User: The target is a UspA domain-containing protein from Eubacteriales.

Target sequence: MFKKIMVATDGSAQAEKALKTAVDLAKTEEAVLTILSVTPVTDMGSEGMIGLSRAEAAKMEVPFLRKAQEYAANHNVDARTLTLYGHPGQVIVDYLNGHPHDLAVLGHRGMSNIQAFLMGSVAYKVANLAPCAVLIVK

Starting binder sequence: MKIEETFPLFIPEKENGKRLSLWYIIERKGDEFTIYAGFYDDDGKLILIPVVKIKGKEYEILNKKPKTKLEIVLEIAKRLKKN

The predicted pose of the binder on its target:
Amino acid sequence: MFKKIMVATDGSAQAEKALKTAVDLAKTEEAVLTILSVTPVTDMGSEGMIGLSRAEAAKMEVPFLRKAQEYAANHNVDARTLTLYGHPGQVIVDYLNGHPHDLAVLGHRGMSNIQAFLMGSVAYKVANLAPCAVLIVK
Amino acid sequence: MKIEETFPLFIPEKENGKRLSLWYIIERKGDEFTIYAGFYDDDGKLILIPVVKIKGKEYEILNKKPKTKLEIVLEIAKRLKKN
């Protein structure tokens, strides 16, 4: 089935369910799992977000990624973590275009109406533009 | 019986040199999965057509493949069902 799976997480409860689903799929397929976090550096236009440079942001530990990697390891899944920076939807699509994966797994809360999902969420942007299959987990 | 989970699934497809995203919805109700294919009608309304039902180890094709790559969708659904 799939041998290279990516899951995007922001540490939220919705992302946790997506992570667990991705770990279960990777375990069943004996796949390599990439656990990706995107730290938004939004409103970076000319004024910049303040307070943190990219270098400072890169040095911050991301505790939920460590917990996610431990969860994968406890289920015998070979997992790697990665932190990227920027606008989440675009960053994820760009990453997938440059690094082939067989499946991308994303979480999404509040999807009681498919039409609302289709109206520009990060998950929808990735699902519509990604070069691989995209599974959404609520 | 109530819907416990839904899993939108988008499969990239190339037709006539152009990319499009085929999409399905995998719906779980207890030990049953129903897979729907999504279409837009002429008014832009979303139409969901059930194409497969999975119960236990058996599955039933409810409609001919209205979209390509149904095998990939079935494999993902079977894996989700095991968990």

Every structure and binding outcome here is a computed prediction, not a measurement.

The first candidate changes the binder's last residue, N to D at position 83. Hypothetically, would that make binding worse or better?

Advisor: The starting design, the current lead, has no reliable placement on the target, so N83 has no known partner. The prediction is worse. The change adds negative charge to the tail, and the binder remains unplaced.

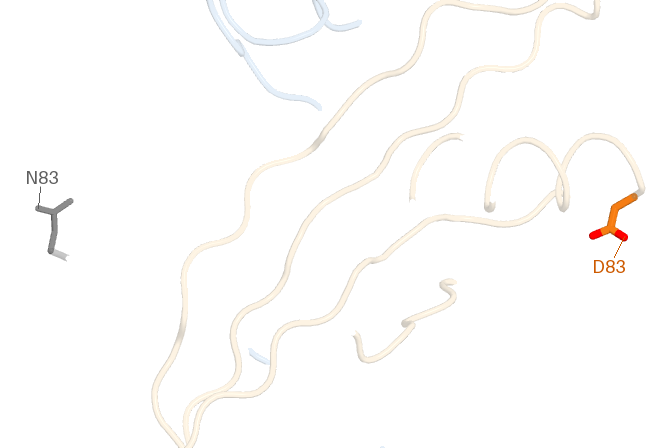
N to D at position 83, with the old binder overlaid on the new pose and no target residue near enough to draw; close-ups show old side chains gray, new ones orange and target residues blue. These views use one predicted model apiece and draw its polar contacts as dashes; the text goes by what most predictions agree on, which may be fewer bonds.

User: Determine whether predicted binding rises after I to E at position 76, in the binder's helix.

Advisor: I76 has no established target contact. No, predicted binding falls. Glutamate puts a charge where a hydrophobic side chain was, but with no trustworthy pose, the cause stays open.

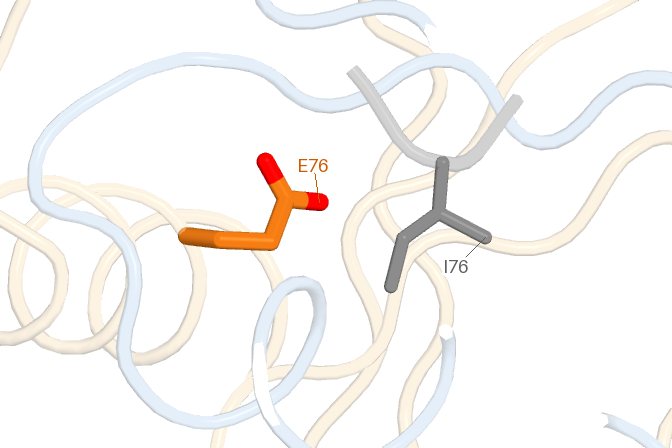
I to E at position 76, overlaid, with no target residue in range.

User: Could R to M at position 19, in the second strand, weaken the interaction?

Advisor: R19 has no assignable partner in the current lead. Yes, the change is predicted to weaken it. Methionine keeps a long side chain but gives up arginine's charge and hydrogen-bond donors. No dependable complex emerges.

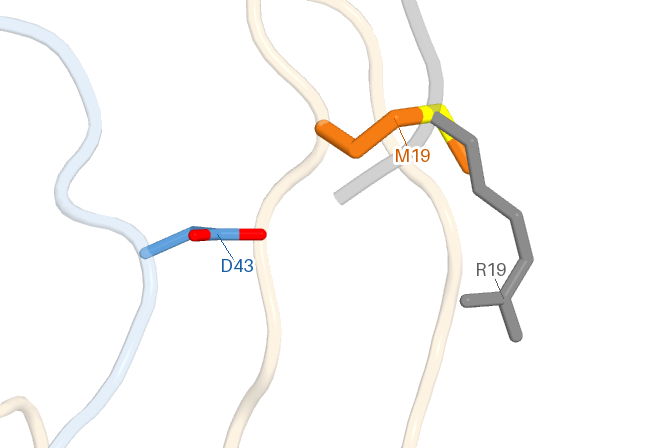
R to M at position 19, overlaid, near target D43.

User: Where does a candidate with E to L at position 5 and I to M at position 76 land relative to the current lead?

Advisor: Neither E5, in the first strand, nor I76 has known contacts. Predicted binding lands below the lead's. The strand becomes greasier and the helix side chain more flexible, yet docking stays uncertain, and neither change can be singled out.

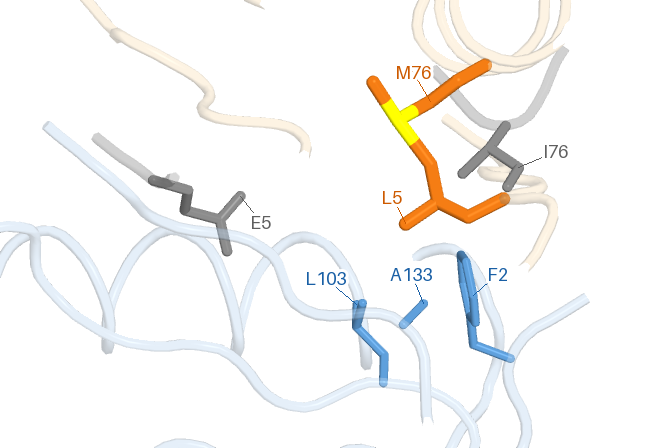
E to L at position 5 and I to M at position 76, overlaid, with target F2, L103 and A133.

User: L to T at position 9: good idea or bad idea for binding?

Advisor: L9 lies in the first strand, its partners unknown. Bad idea, by the prediction; binding drops. Threonine suits strands but offers less hydrophobic surface, and the binder still finds no convincing site.

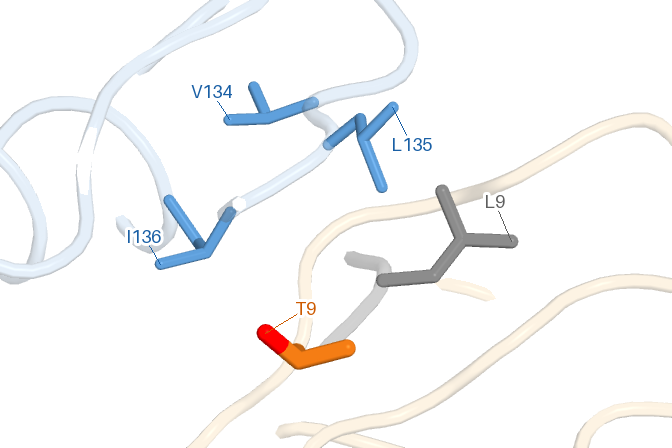
L to T at position 9, with target V134, L135 and I136.

User: Does E to Q at position 5 cost us anything?

Advisor: E5 has no defined contact to give up. Yes, some predicted binding is lost. Glutamine removes the charge at nearly the same size, but there is no reliable interface to explain the drop.

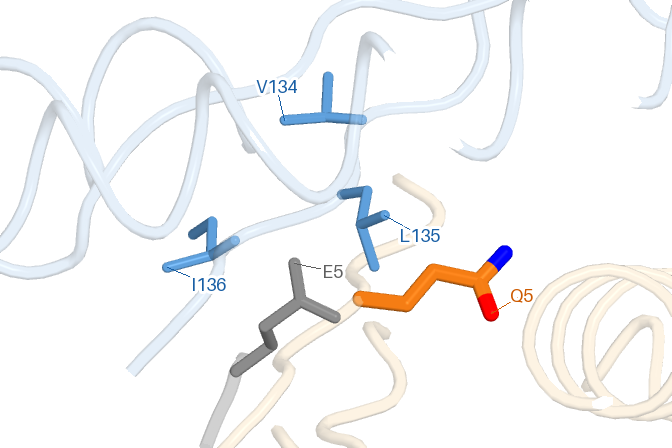
E to Q at position 5, overlaid, with target V134, L135 and I136.

User: Hypothetically, would F to L at position 7 plus F to V at position 10 make binding worse or better?

Advisor: Both rings belong to the first strand and have no settled partners. Worse, as modelled. The strand trades aromatic rings for smaller aliphatic groups, and the pose remains too uncertain to blame either.

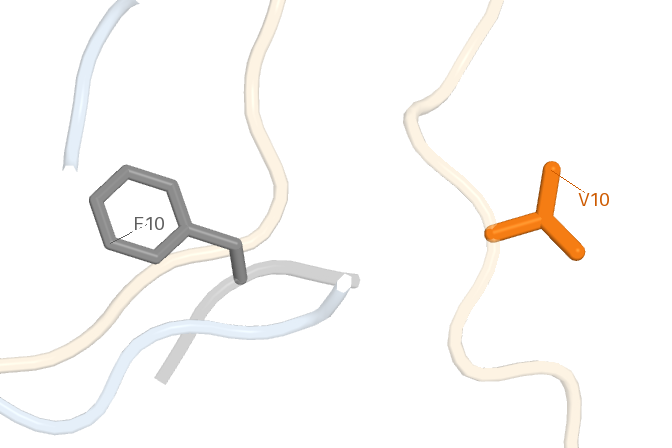
F to V at position 10, overlaid, with no target residue close by.

User: Determine whether predicted binding rises after I to T at position 11 and N to M at position 83.

Advisor: I11, in the first strand, and N83, at the tail, have no contacts to go on. No, it is predicted to fall. A more polar strand and a greasier tail leave the binder without a clear docking site.

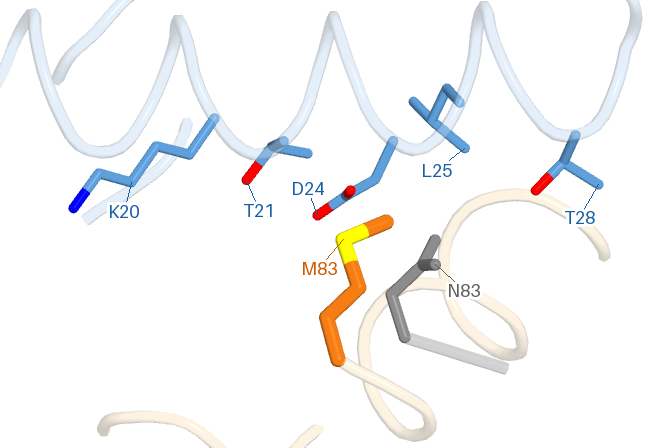
N to M at position 83, with target K20, T21, D24, L25 and T28.

User: Could F to W at position 10 weaken the interaction?

Advisor: What F10 touches is unresolved in the current lead. Yes, the prediction is weaker binding. Tryptophan offers a larger aromatic face, but that does not anchor the binder.

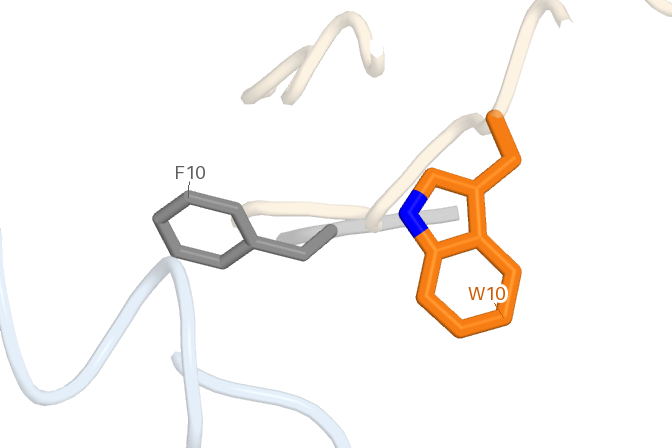
F to W at position 10, overlaid, with no target residue near enough to show.

User: Where does I to V at position 11 land relative to the current lead?

Advisor: I11 has no identified partner. The candidate lands below it in predicted binding. Valine is just one carbon smaller and also favors strands; neither model is certain enough to explain the difference.

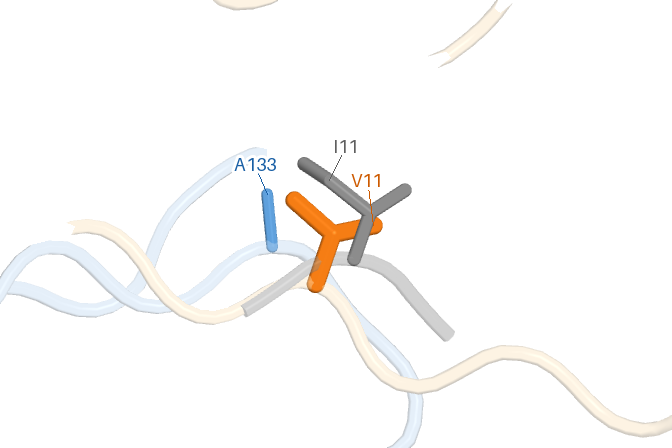
I to V at position 11, with target A133.

User: L to R at position 70 with I to T at position 76: good idea or bad?

Advisor: Both are hydrophobic helix residues without known target contacts. Bad idea; expected binding drops. Polar replacements might disturb the helix's packing, though that is a guess while the complex stays unresolved.

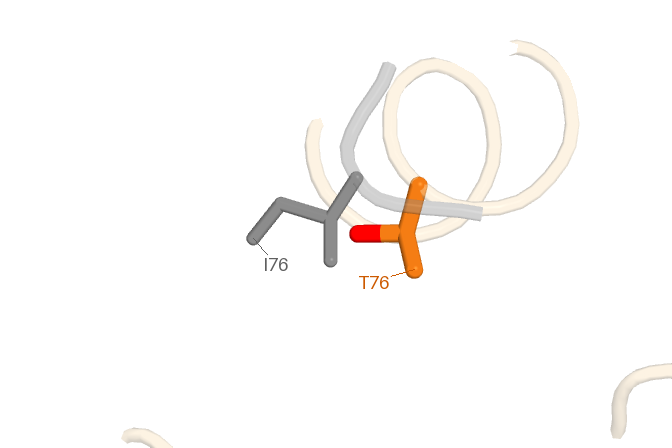
I to T at position 76, overlaid, with no target residue nearby.

User: Does F to L at position 10, together with E to R at position 75, cost us anything?

Advisor: Neither F10 nor the helix residue E75 can be matched to a partner. Yes, binding is predicted to suffer. A ring disappears and a charge reverses, with no credible pose to show which matters.

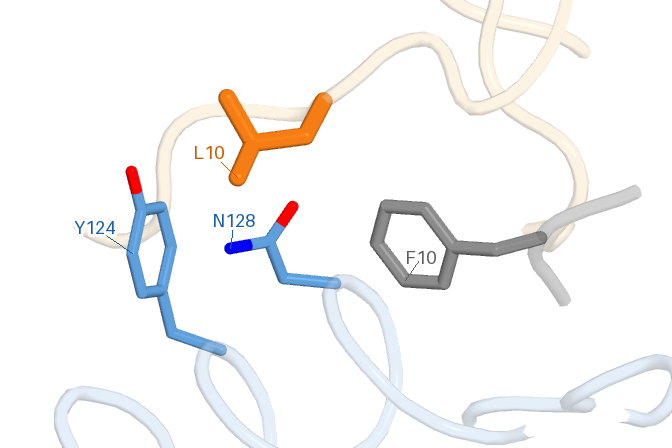
F to L at position 10, overlaid, with target Y124 and N128.

User: Hypothetically, would P to E at position 8 make binding worse or better?

Advisor: P8 sits in the first strand, with no assignable contact. Far better, in the prediction, and this candidate becomes the current lead. The binder now docks convincingly. Its E8 makes a backbone-to-backbone hydrogen bond with target I136, and lies against target K138, forming a salt bridge.

Proline has no backbone NH and tends to interrupt strand pairing. Replacing it probably lets the binder's first strand run alongside the target's last strand, while the acidic side chain complements the lysine. This change alone cannot separate those benefits.

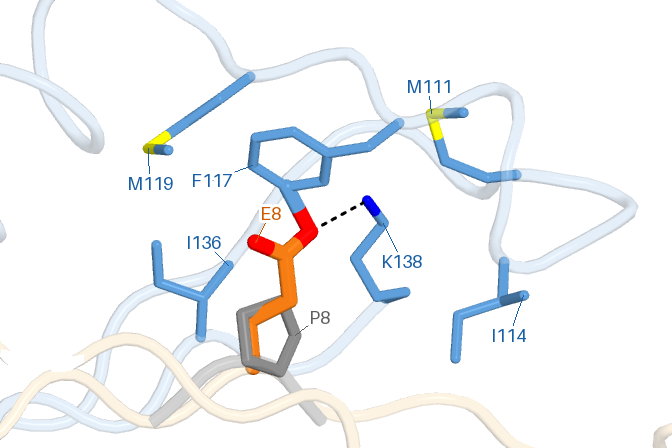
P to E at position 8, with target residues including I136 and K138.

User: Determine whether predicted binding rises after E to Q at position 5 and A to S at position 37.

Advisor: Neither E5 nor A37, in the third strand, touches the target consistently. Yes, it is predicted to rise, and both changes join E8 in the current lead. Q5 and S37 make no lasting target contact either, so contacts do not explain the gain. Q5 alone lowered predicted binding in the starting design, but that background still had P8, so S37 cannot simply take the credit.

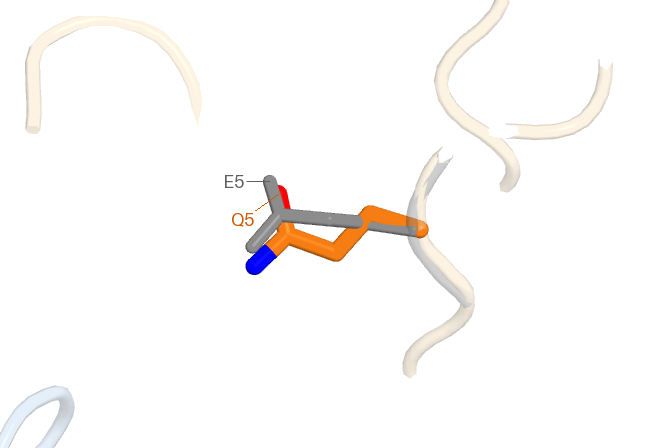
E to Q at position 5, with no target residue in range.

User: Could F to M at position 10 and R to Y at position 19 weaken the interaction?

Advisor: In the current lead, binder F10 rests against target Y124, A127 and I136, and its backbone pairs with target V134. Binder R19 hydrogen-bonds to the backbone of target N128, L129 and A130, and leans on L129.

Yes, the pair is predicted to weaken it greatly. M10 keeps the backbone bond but packs only against target A127. Y19 retains just the bond to target A130. Binder E8 picks up packing on target I136, evidently too little to compensate. A ring probably covers this patch better than methionine, and arginine can donate to several backbone carbonyls where the target's helix ends, as tyrosine cannot. Either loss could dominate.

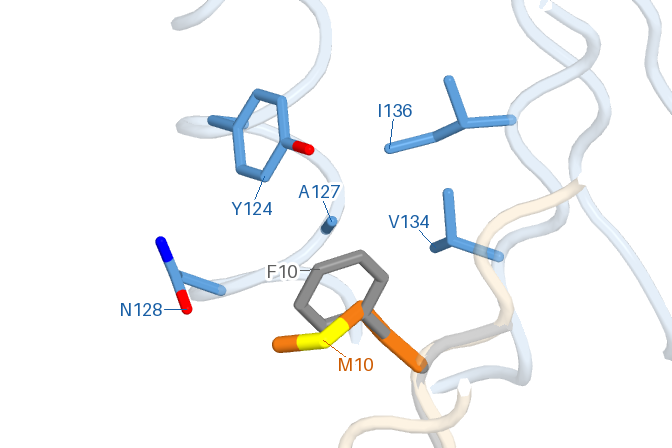
F to M at position 10, with target Y124, A127, N128, V134 and I136.

User: Where does R to A at position 79 land relative to the current lead?

Advisor: R79, in the binder's helix, contacts target F2 and E29 and forms a salt bridge with E29. The candidate is on par in predicted binding, so the lead keeps R79. A79 only grazes target L25, T28 and E29. Binder E75 gains packing on target F2 but comes near the like-charged E29, and binder P12 loses target P131. The salt bridge seems dispensable, perhaps because water competes for such charges or the new packing offsets its loss.

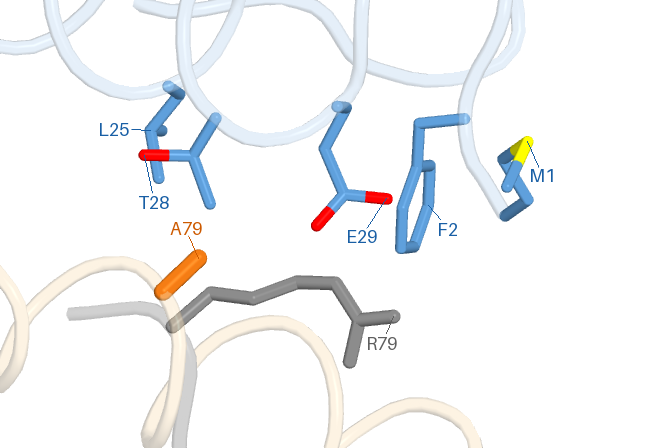
R to A at position 79, with target M1, F2, L25, T28 and E29.

User: F to L at position 7 with S to H at position 21: good idea or bad?

Advisor: Binder F7 lies on target L135 and V137, while S21, in the binder's second strand, hydrogen-bonds to the backbone of target A127. Bad idea; predicted binding drops sharply, and the lead stands.

L7 keeps the same partners. H21 keeps the A127 bond and adds packing and a hydrogen bond at target N128. Elsewhere, binder I76 gains target L135 and binder R79 gains target L25, but binder P12, R19 and L80 lose their packing on target P131, L129 and L135, respectively. Binder E75 also approaches the target's acidic E29. The bulkier histidine or smaller leucine may shift the whole fit; this pair cannot tell us which.

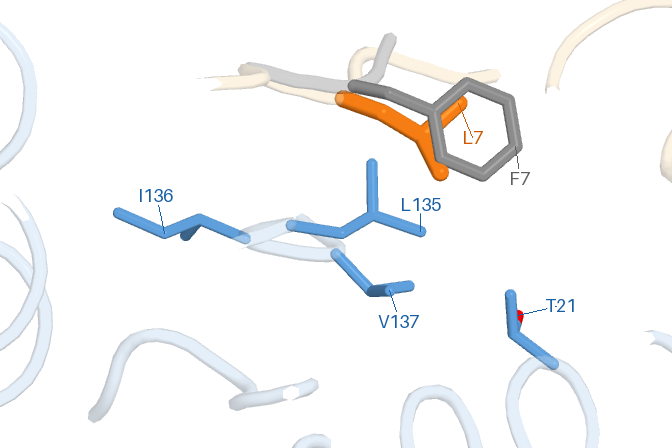
F to L at position 7, with target T21, L135, I136 and V137.

User: Does L to W at position 9 cost us anything?

Advisor: Binder L9 sits against target L135. Yes, a great deal of predicted binding is lost, and L9 stays. W9 reaches target F2, L103 and A133 as well as L135, and binder R79 gains target T28. However, binder P12 leaves target P131, binder L80 leaves target L135, and binder R19 loses its bond to the backbone of target L129. The large ring probably wedges the surfaces apart, trading the wider fit for local contact.

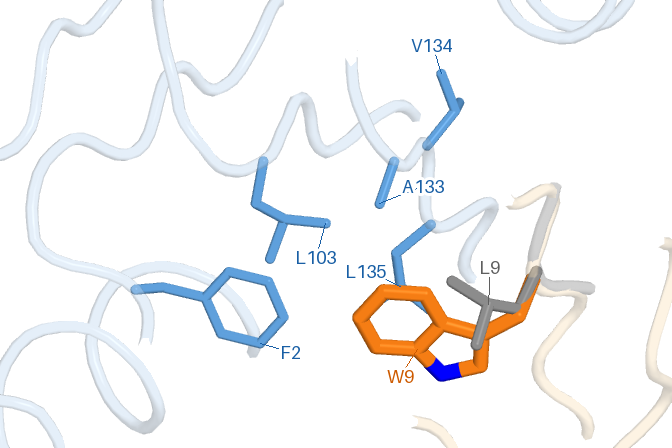
L to W at position 9, with target F2, L103, A133, V134 and L135.

User: Hypothetically, would E to H at position 75 make binding worse or better?

Advisor: Binder E75 touches target M1. Better, according to the prediction, and H75 is carried forward. It keeps M1, adds packing against target F2 and E29, and hydrogen-bonds to E29. Binder R79 moves its packing from target E29 to L25 while keeping the salt bridge. Histidine likely suits this spot because it offers a flat ring and a hydrogen-bond donor while removing negative charge near an acidic target residue.

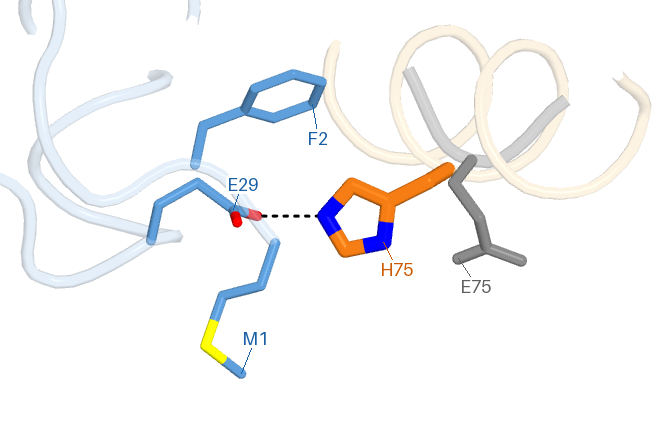
E to H at position 75, with target M1, F2 and E29.

User: Which design comes out best overall, and what does this target want?

Advisor: That last candidate, with far stronger predicted binding than the start and a confidently modelled interface. It carries Q5, E8, S37 and H75.

Final sequence: MKIEQTFELFIPEKENGKRLSLWYIIERKGDEFTIYSGFYDDDGKLILIPVVKIKGKEYEILNKKPKTKLEIVLHIAKRLKKN

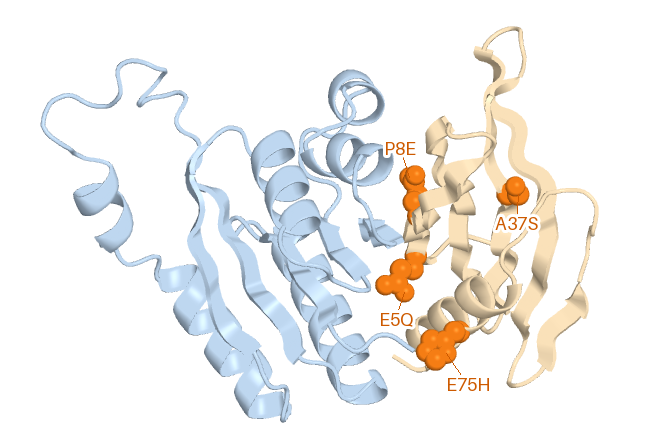
The final complex, with the target pale blue, the binder pale orange and side chains that differ from the start as orange spheres.

Above all, the predictions favor an uninterrupted binder strand, with the backbones of T6, E8 and F10 pairing with target K138, I136 and V134. Glutamate suits position 8, meeting target K138 and, in the final model, hydrogen-bonding to target Y124. Hydrophobic binder side chains flank this pairing: F7 on target L135 and V137, L9 on target L135, F10 on target Y124, A127 and I136, and P12 on target P131 and C132.

They also favor arginine at binder position 19 for the target backbone at N128 and A130, and histidine at 75 for target M1, F2 and E29. Binder I76 covers target F2, and binder L80 covers target L25 and L135. Binder R79 tolerates alanine.

The predictions argue against proline at 8, tryptophan at 9 and probably negative charge near target E29. Keeping F7, F10, R19 and a small residue at 21 looks safest, though the evidence from docked designs comes from paired changes. Added contacts at one position are a poor trade when they displace the rest of the interface.